Design review: a helical binder for the acidic, aromatic face of a colicin D immunity protein domain

This site asks a binder to do two things at once. Its surface, mostly helical, offers aromatic and leucine side chains that favor burial against nonpolar groups, but they sit among many aspartates and glutamates, which favor positive charge or hydrogen bonding. A binder must cover the greasy patches without stranding the acids. The target is a Colicin D immunity protein domain-containing protein from Gammaproteobacteria; immunity proteins of this kind protect bacteria from their own toxin.

Target sequence: MVTPLIQLALDFNNGKMSAVDFADTYTDMWFSDDQTLGQNDDDTFEIASAIGGDCELFNPDDDRLSGELDETTLRKNVKEYLREITV

Starting binder, a 94-residue minibinder: MIEELKYFISRVKEFLGEEEIDVDELIEFLKDVAEVFDDPEYRVLKKAAKFSINVIEKARRGMSPEITNKQMKILLERLLELLELQLEEEEAQQ

Predicted complex (target, then binder):
Amino acid sequence: MVTPLIQLALDFNNGKMSAVDFADTYTDMWFSDDQTLGQNDDDTFEIASAIGGDCELFNPDDDRLSGELDETTLRKNVKEYLREITV
Amino acid sequence: MIEELKYFISRVKEFLGEEEIDVDELIEFLKDVAEVFDDPEYRVLKKAAKFSINVIEKARRGMSPEITNKQMKILLERLLELLELQLEEEEAQQ
Repeated sequence: MVTPLIQLALDFNNGKMSAVDFADTYTDMWFSDDQTLGQNDDDTFEIASAIGGDCELFNPDDDRLSGELDETTLRKNVKEYLREITV
Repeated sequence: MIEELKYFISRVKEFLGEEEIDVDELIEFLKDVAEVFDDPEYRVLKKAAKFSINVIEKARRGMSPEITNKQMKILLERLLELLELQLEEEEAQQ
């Protein structure tokens, strides 16, 4: 079963939204949902939190620090995380 | 902030060496990390610490103790990478 956060990540991976819109929306959904995320199975929670951490460190601008992600890296990481669910 | 980075790296390694990590102790540690690294040049460390606290709190409410412990170790390994990256950069600038 696909949760709302994972569906958002799938939409991003399929090119349906910008990285800025994705990171902002994902972060809002993550922090707003204090009850359903803990009901995910182990693999889904682990993946959803990994994506959330990358969204927090995403910086679309040119003042990125080491450890911050650009769009290319965010898209690459999300694709790899989603493969772990579908494998 | 080389000395602070070395201290926090040592503490993270201590937590990672524990079979079962004390949730409240780790949360207090992560709060210290976020407080120390408050300047904008350390925003990566502050954000990572604060996000990790949120993940741990969600896991504690909804996941088993075993899964919460696994998640804490994943978060600590990521924080360790970020701390070491920052330390490497500051040592290169000496």

Every structure here is a computed model, and each reported effect rests on a predicted interface score, not a measurement.

In the starting model, binder helices 3 and 4 make the interface. On helix 3, F51 and V55 cover the target's W30 and its neighbors, K58 reaches the same area, and R43 meets the target's D63, L65 and E68 at one edge. Helix 4 runs past the target's F45 and E46 toward S66.

The first candidate carried R43Y + L85H, and a predicted loss followed. R43, on helix 3, had hydrogen-bonded to the backbone of the target's D63, paired with its E68 and lain against its L65. Y43 kept only a faint touch on L65, while H85, on helix 4, held S66 and added a hydrogen bond to it. Losing the positive charge beside E68 probably mattered, though the edits were tested together. The start remained the best design so far.

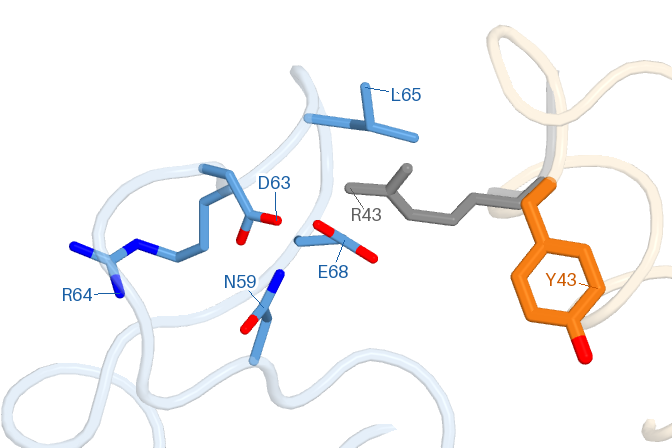
The edit R43Y near the target's D63, L65 and E68, with the old side chain in gray, the new one in orange and target residues in blue. Here and below, any dashes link polar atoms that lie close in one sampled model; some don't hold up in repeat predictions, and the text doesn't count them.

Next, V55M + L85N was tried on the starting design, and it was predicted to bind more weakly. V55, mid-helix 3, had touched the target's W30, F45 and S49; M55 kept the two aromatics but not S49. N85 lost the contact that L85 had made with S66. The polar asparagine may suit that edge less well than leucine, but the pair leaves the blame unsettled. Neither edit was kept.

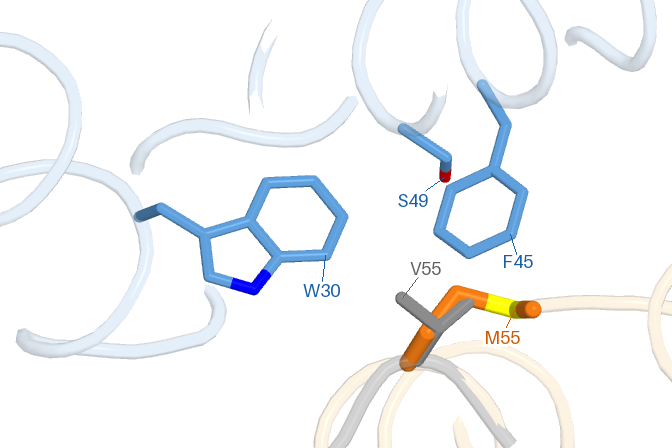
The edit V55M beside the target's W30, F45 and S49.

V44M + F51T came next, with a large predicted loss. F51, on the inner face of helix 3, had filled a pocket lined by the target's W30, F31, S49, G52, G53 and E56; T51 reached only E56. M44 also had looser contacts than V44 around L65 and E68. Threonine is likely too small to replace the phenylalanine ring here, though V44M may have contributed. The start stood.

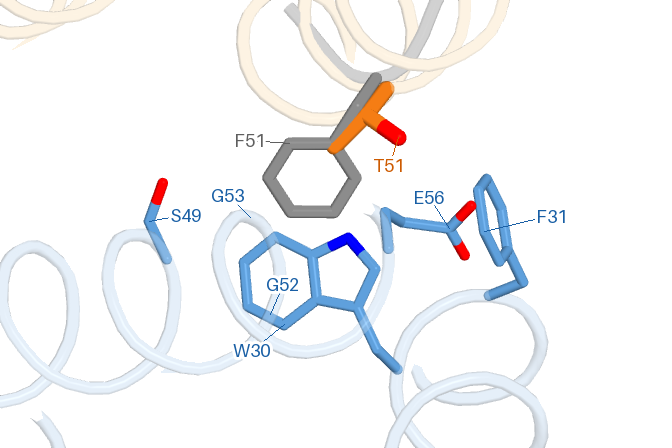
The edit F51T in the pocket formed by the target's W30, F31, S49, G52, G53 and E56.

The candidate with L85I + E89Q was predicted to be tolerated, scoring about level with the start. On helix 4, I85 touched the target's S66 more lightly than L85 had, and Q89 kept the hydrogen bond that E89 made to S66. Both replacements are close in size and character to the originals, which fits the small effect. With no clear gain, neither was carried forward.

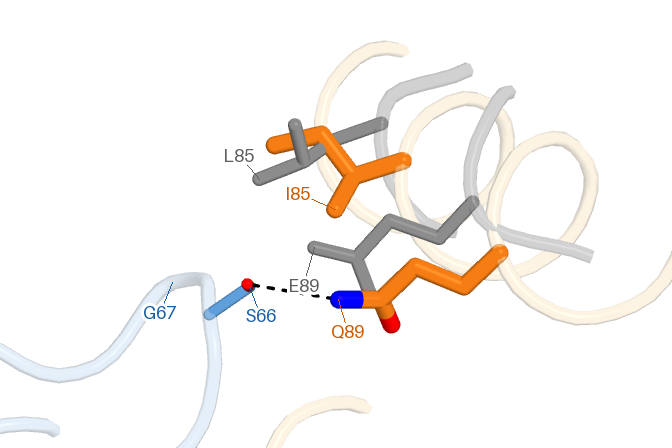
The edits L85I and E89Q near the target's S66.

R43K + F51L followed, and together the edits were predicted to be severely damaging. K43 kept the salt bridge to the target's E68 and the contact with L65, but not the hydrogen bond to D63's backbone. L51 still met F31, G53 and E56 but lost W30, S49 and G52. Leucine is nonpolar but lacks an aromatic ring, so it may fill this pocket poorly; the share owed to R43K is unknown. The start stayed in place.

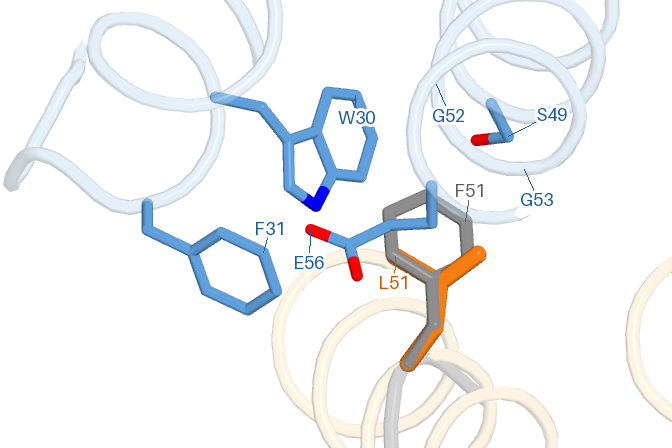
The edit F51L in the pocket around the target's W30, F31 and G53.

With F51N + K58R, the predicted effect was negative. N51 made only light contact with the target's W30, G53 and E56. R58, near the end of helix 3, retained K58's hydrogen bonds to the backbone of W30 and D33 and its contacts with W30 and F45, though not with L37. A polar asparagine in a largely nonpolar pocket is a plausible cause, but the pairing prevents certainty. Both edits were dropped.

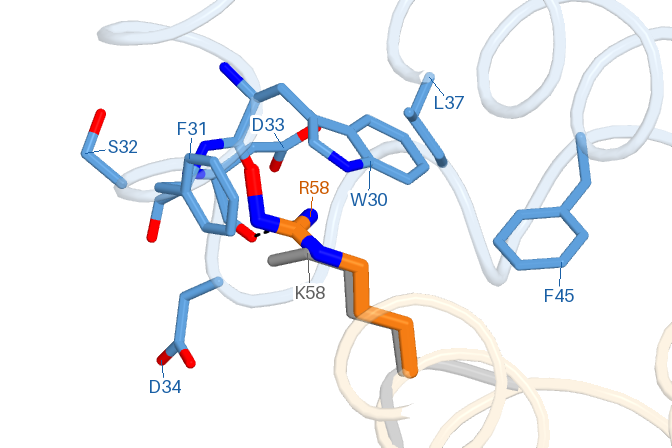
The edit K58R near the target's W30, D33, L37 and F45.

The R43Y + V55Y candidate was expected to hurt binding badly. Y43 no longer held the target at all. Y55 moved toward L37, G38 and F45, gaining a hydrogen bond to G38's backbone but leaving W30 and S49, and the binder's K58, A59 and I67 each lost a contact. Tyrosine is much bulkier than valine and may not fit without disturbing its neighbors. The best design so far was still the start.

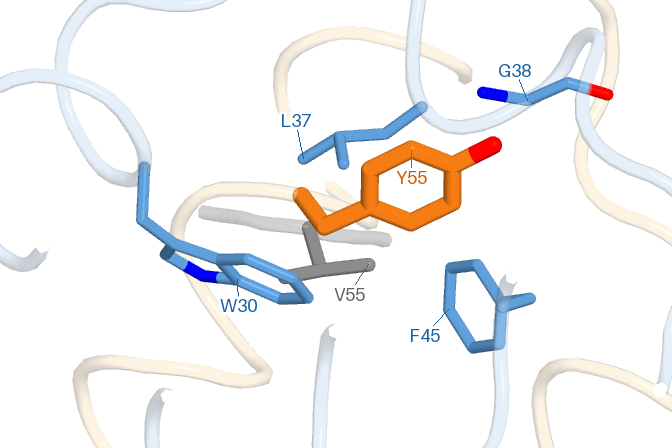
The edit V55Y near the target's W30, L37, G38 and F45, with the old binder laid onto the new pose.

M63T + R78H produced essentially no predicted change. M63, in the loop between helices 3 and 4, had covered the target's D42 and F45, whereas T63 only grazed G38. On helix 4, H78 gave up R78's salt bridge to D54 for slight contact with L57. These losses would suggest a penalty, and the contacts do not explain why none appeared. The edits were not adopted.

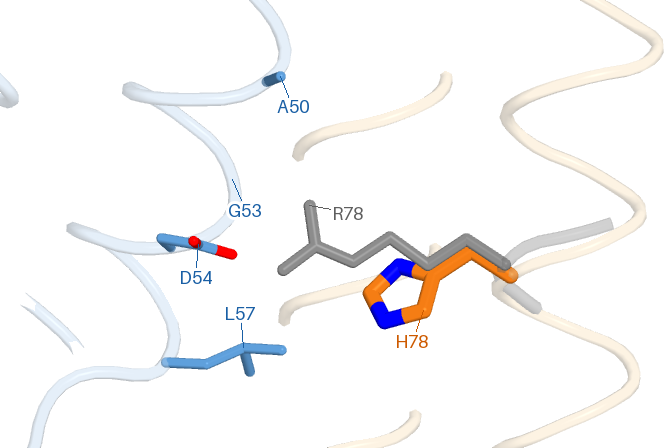
The edit R78H near the target's D54 and L57.

K47M + N54V, both on helix 3, gave a predicted loss. M47 shifted from the target's L57 to E56. V54 kept N54's contact with F31 but lost its hydrogen bond to W30, and the binder's K58 lost its bond to D33's backbone. Valine's side chain cannot hydrogen-bond, a likely cost at position 54, although K47M was present too. The start was retained.

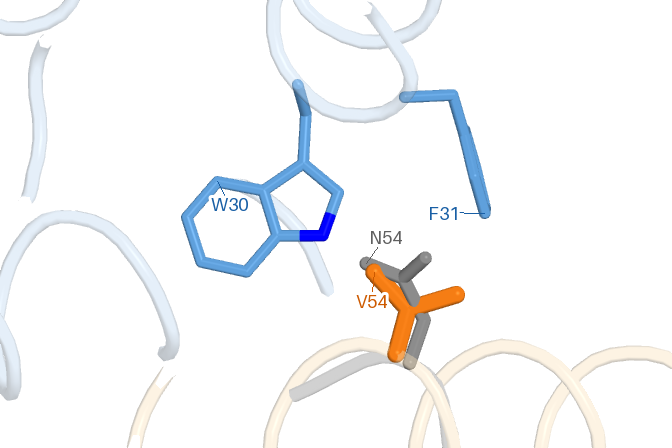
The edit N54V beside the target's W30 and F31.

V44I + K58L was also predicted to bind more weakly than the start. I44 exchanged contact with the target's L65 for L57, keeping G67 and E68. L58 still covered W30, L37 and F45 but lost the hydrogen bonds to the backbone of W30 and D33. Those lost polar contacts may have contributed, but V44I clouds the reading. Neither edit was kept.

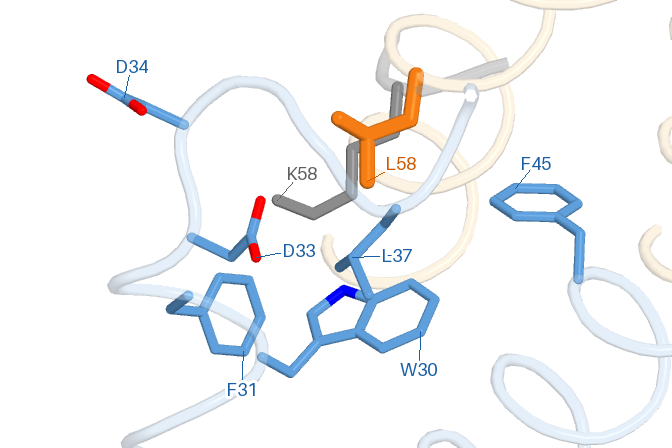
The edit K58L near the target's W30, D33, L37 and F45.

For E41G + I67L, the predicted effect was about neutral. Residue 41, in the loop before helix 3, touched the target's L65 only lightly before and after. On helix 4, L67 preserved I67's contact with D42. Leucine and isoleucine are alike in size and polarity, consistent with so little change. The start was carried on unaltered.

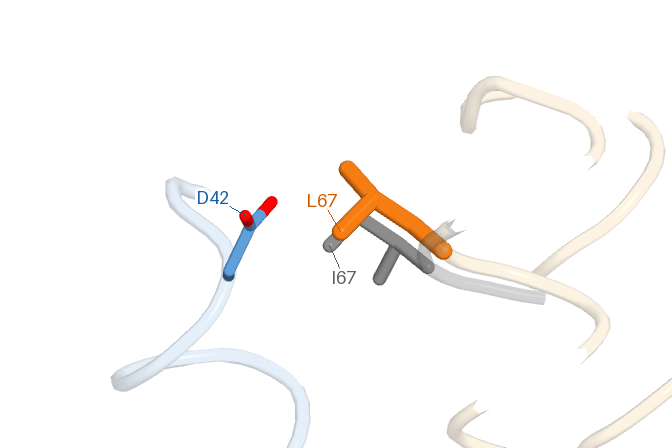
The edit I67L beside the target's D42.

K58I + E89R was likewise predicted to be tolerated, with no clear shift. I58 kept the contacts with the target's W30, L37 and F45 while losing both backbone hydrogen bonds; R89 lost the bond to S66 and only brushed L65 and S66. Nonpolar contact may partly stand in for the lysine's bonds, but the lost polar contacts leave the level result not fully explained. Neither edit was adopted.

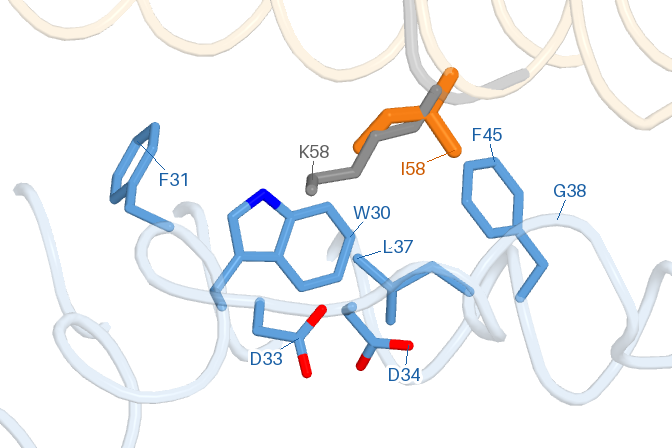
The edit K58I near the target's W30, D33, L37 and F45.

A48I + Q71F brought a predicted gain. A48, on helix 3, had made no contact, and I48 now met the target's L57. On helix 4, Q71 had touched F45 and hydrogen-bonded to S49; F71 gave up that bond to lie against D42, F45 and E46. Added nonpolar surface against L57 and F45 is the likely reason, though the edits' shares cannot be separated. Both were carried forward in the new best design so far.

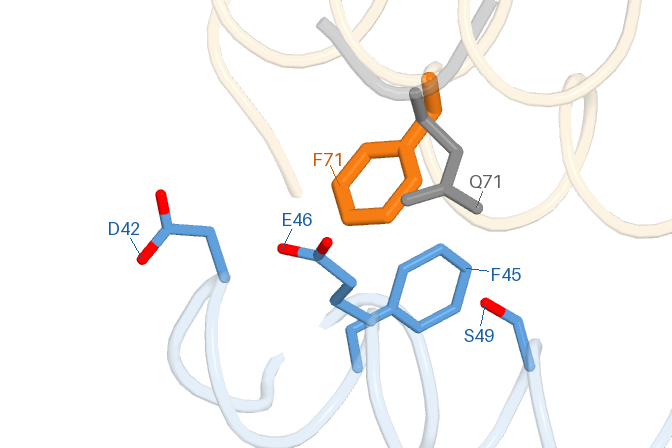
The edit Q71F near the target's D42, F45, E46 and S49.

On that design, K58R + M63G was predicted to be damaging. R58 kept the backbone hydrogen bonds to the target's W30 and D33 but lost contact with L37. G63 lost M63's contact with F45, and the binder's F51, A59 and F71 each lost one as well. Glycine has no side chain to cover F45, a probable cost, but K58R may share it. The A48I + Q71F design remained the best.

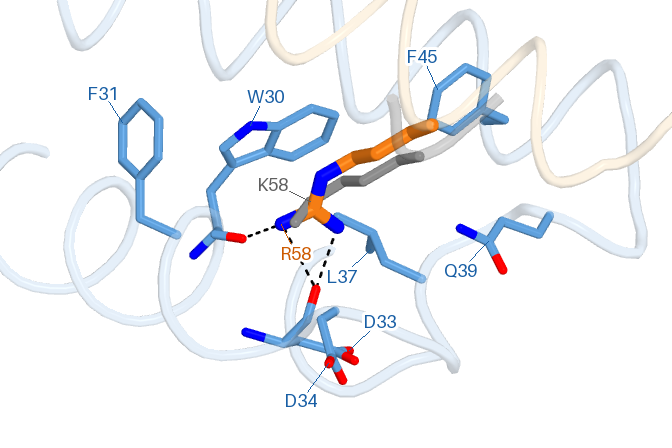
The edit K58R near the target's W30, D33, L37 and F45.

E41K + L85W was expected to hurt as well. K41 touched the target's L65 as lightly as E41 had, and W85 stayed against S66. Elsewhere, the binder's R78 lost contact with G53 and E89 lost its hydrogen bond to S66. Tryptophan's bulk may have disturbed these neighbors, but that is only an inference. Both edits were set aside.

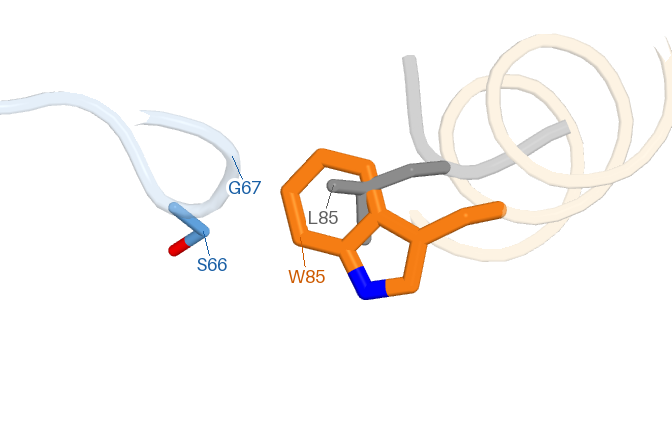
The edit L85W near the target's S66 and G67.

M63H + I67A was predicted to be advantageous. H63 touched the target's G38, D42 and F45 and hydrogen-bonded to D42 and to N40's backbone. A67 made only slight contact with D42, and the binder's K70 lost its salt bridge there, while R78 gained a hydrogen bond to G53's backbone. Histidine can combine aromatic contact with polar bonding, which suits a spot holding both F45 and D42; the part played by I67A is unresolved. Both edits joined A48I + Q71F in the new best design so far.

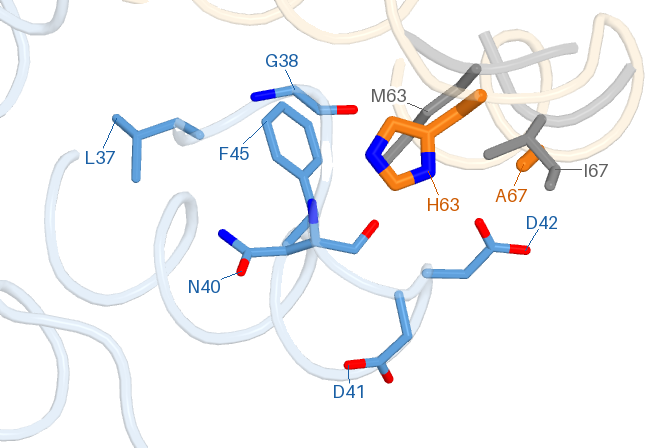
The edits M63H and I67A near the target's G38, N40, D42 and F45.

S10G + R61A, tested on that design, made no real difference to predicted binding. Neither S10, on helix 1, nor R61, on helix 3, touched the target before or after. The binder's K58, H63 and L82 each lost one contact, yet the prediction held level. Neither edit was kept.

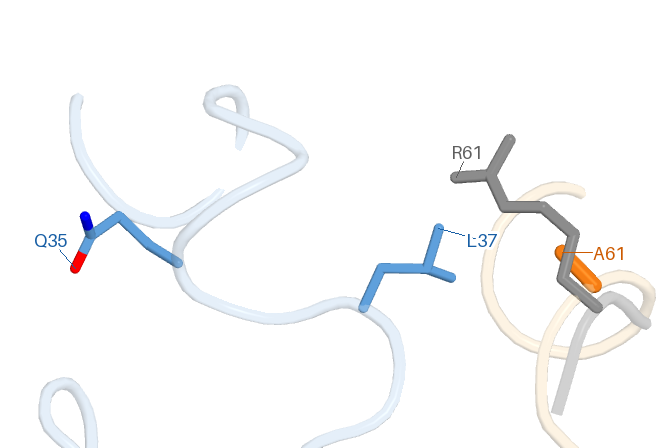
The edit R61A near the target's Q35 and L37.

The overall best by prediction is therefore the start plus A48I, Q71F, M63H and I67A.

Final binder: MIEELKYFISRVKEFLGEEEIDVDELIEFLKDVAEVFDDPEYRVLKKIAKFSINVIEKARRGHSPEATNKFMKILLERLLELLELQLEEEEAQQ

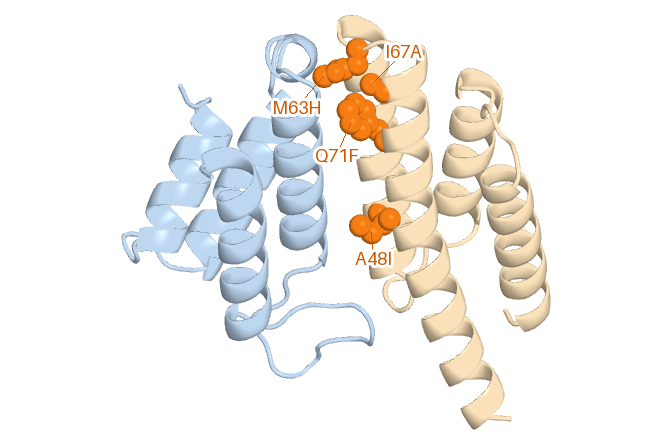
The whole final complex, with the target in pale blue, the binder in pale orange and the side chains that differ from the start as orange spheres.

The predictions favor a binder that puts a phenylalanine at 51 into the target's W30, F31 and G53 pocket: threonine, leucine and asparagine there all accompanied losses, though always beside another edit. Position 55 seems to want a compact nonpolar side chain such as valine near W30 and F45. Position 43 favors arginine by D63 and E68; tyrosine came with losses twice, while lysine was tested only alongside F51L. N54, which bonds to W30, is worth keeping.

Nonpolar side chains at 48 and 71, facing L57 and F45, and histidine at 63, near F45 and D42, belonged to the pairs predicted to help, so their separate credit is open. Position 58 is less clear: isoleucine was tolerated in its pair, while arginine and leucine appeared only in losing ones. At 85, isoleucine was tolerated, but histidine, asparagine and tryptophan came with losses, so a modest nonpolar side chain is the safer choice beside S66. What to avoid, on this evidence, is shrinking or polarizing position 51, placing bulk at 55, removing the charge at 43 and leaving 63 bare.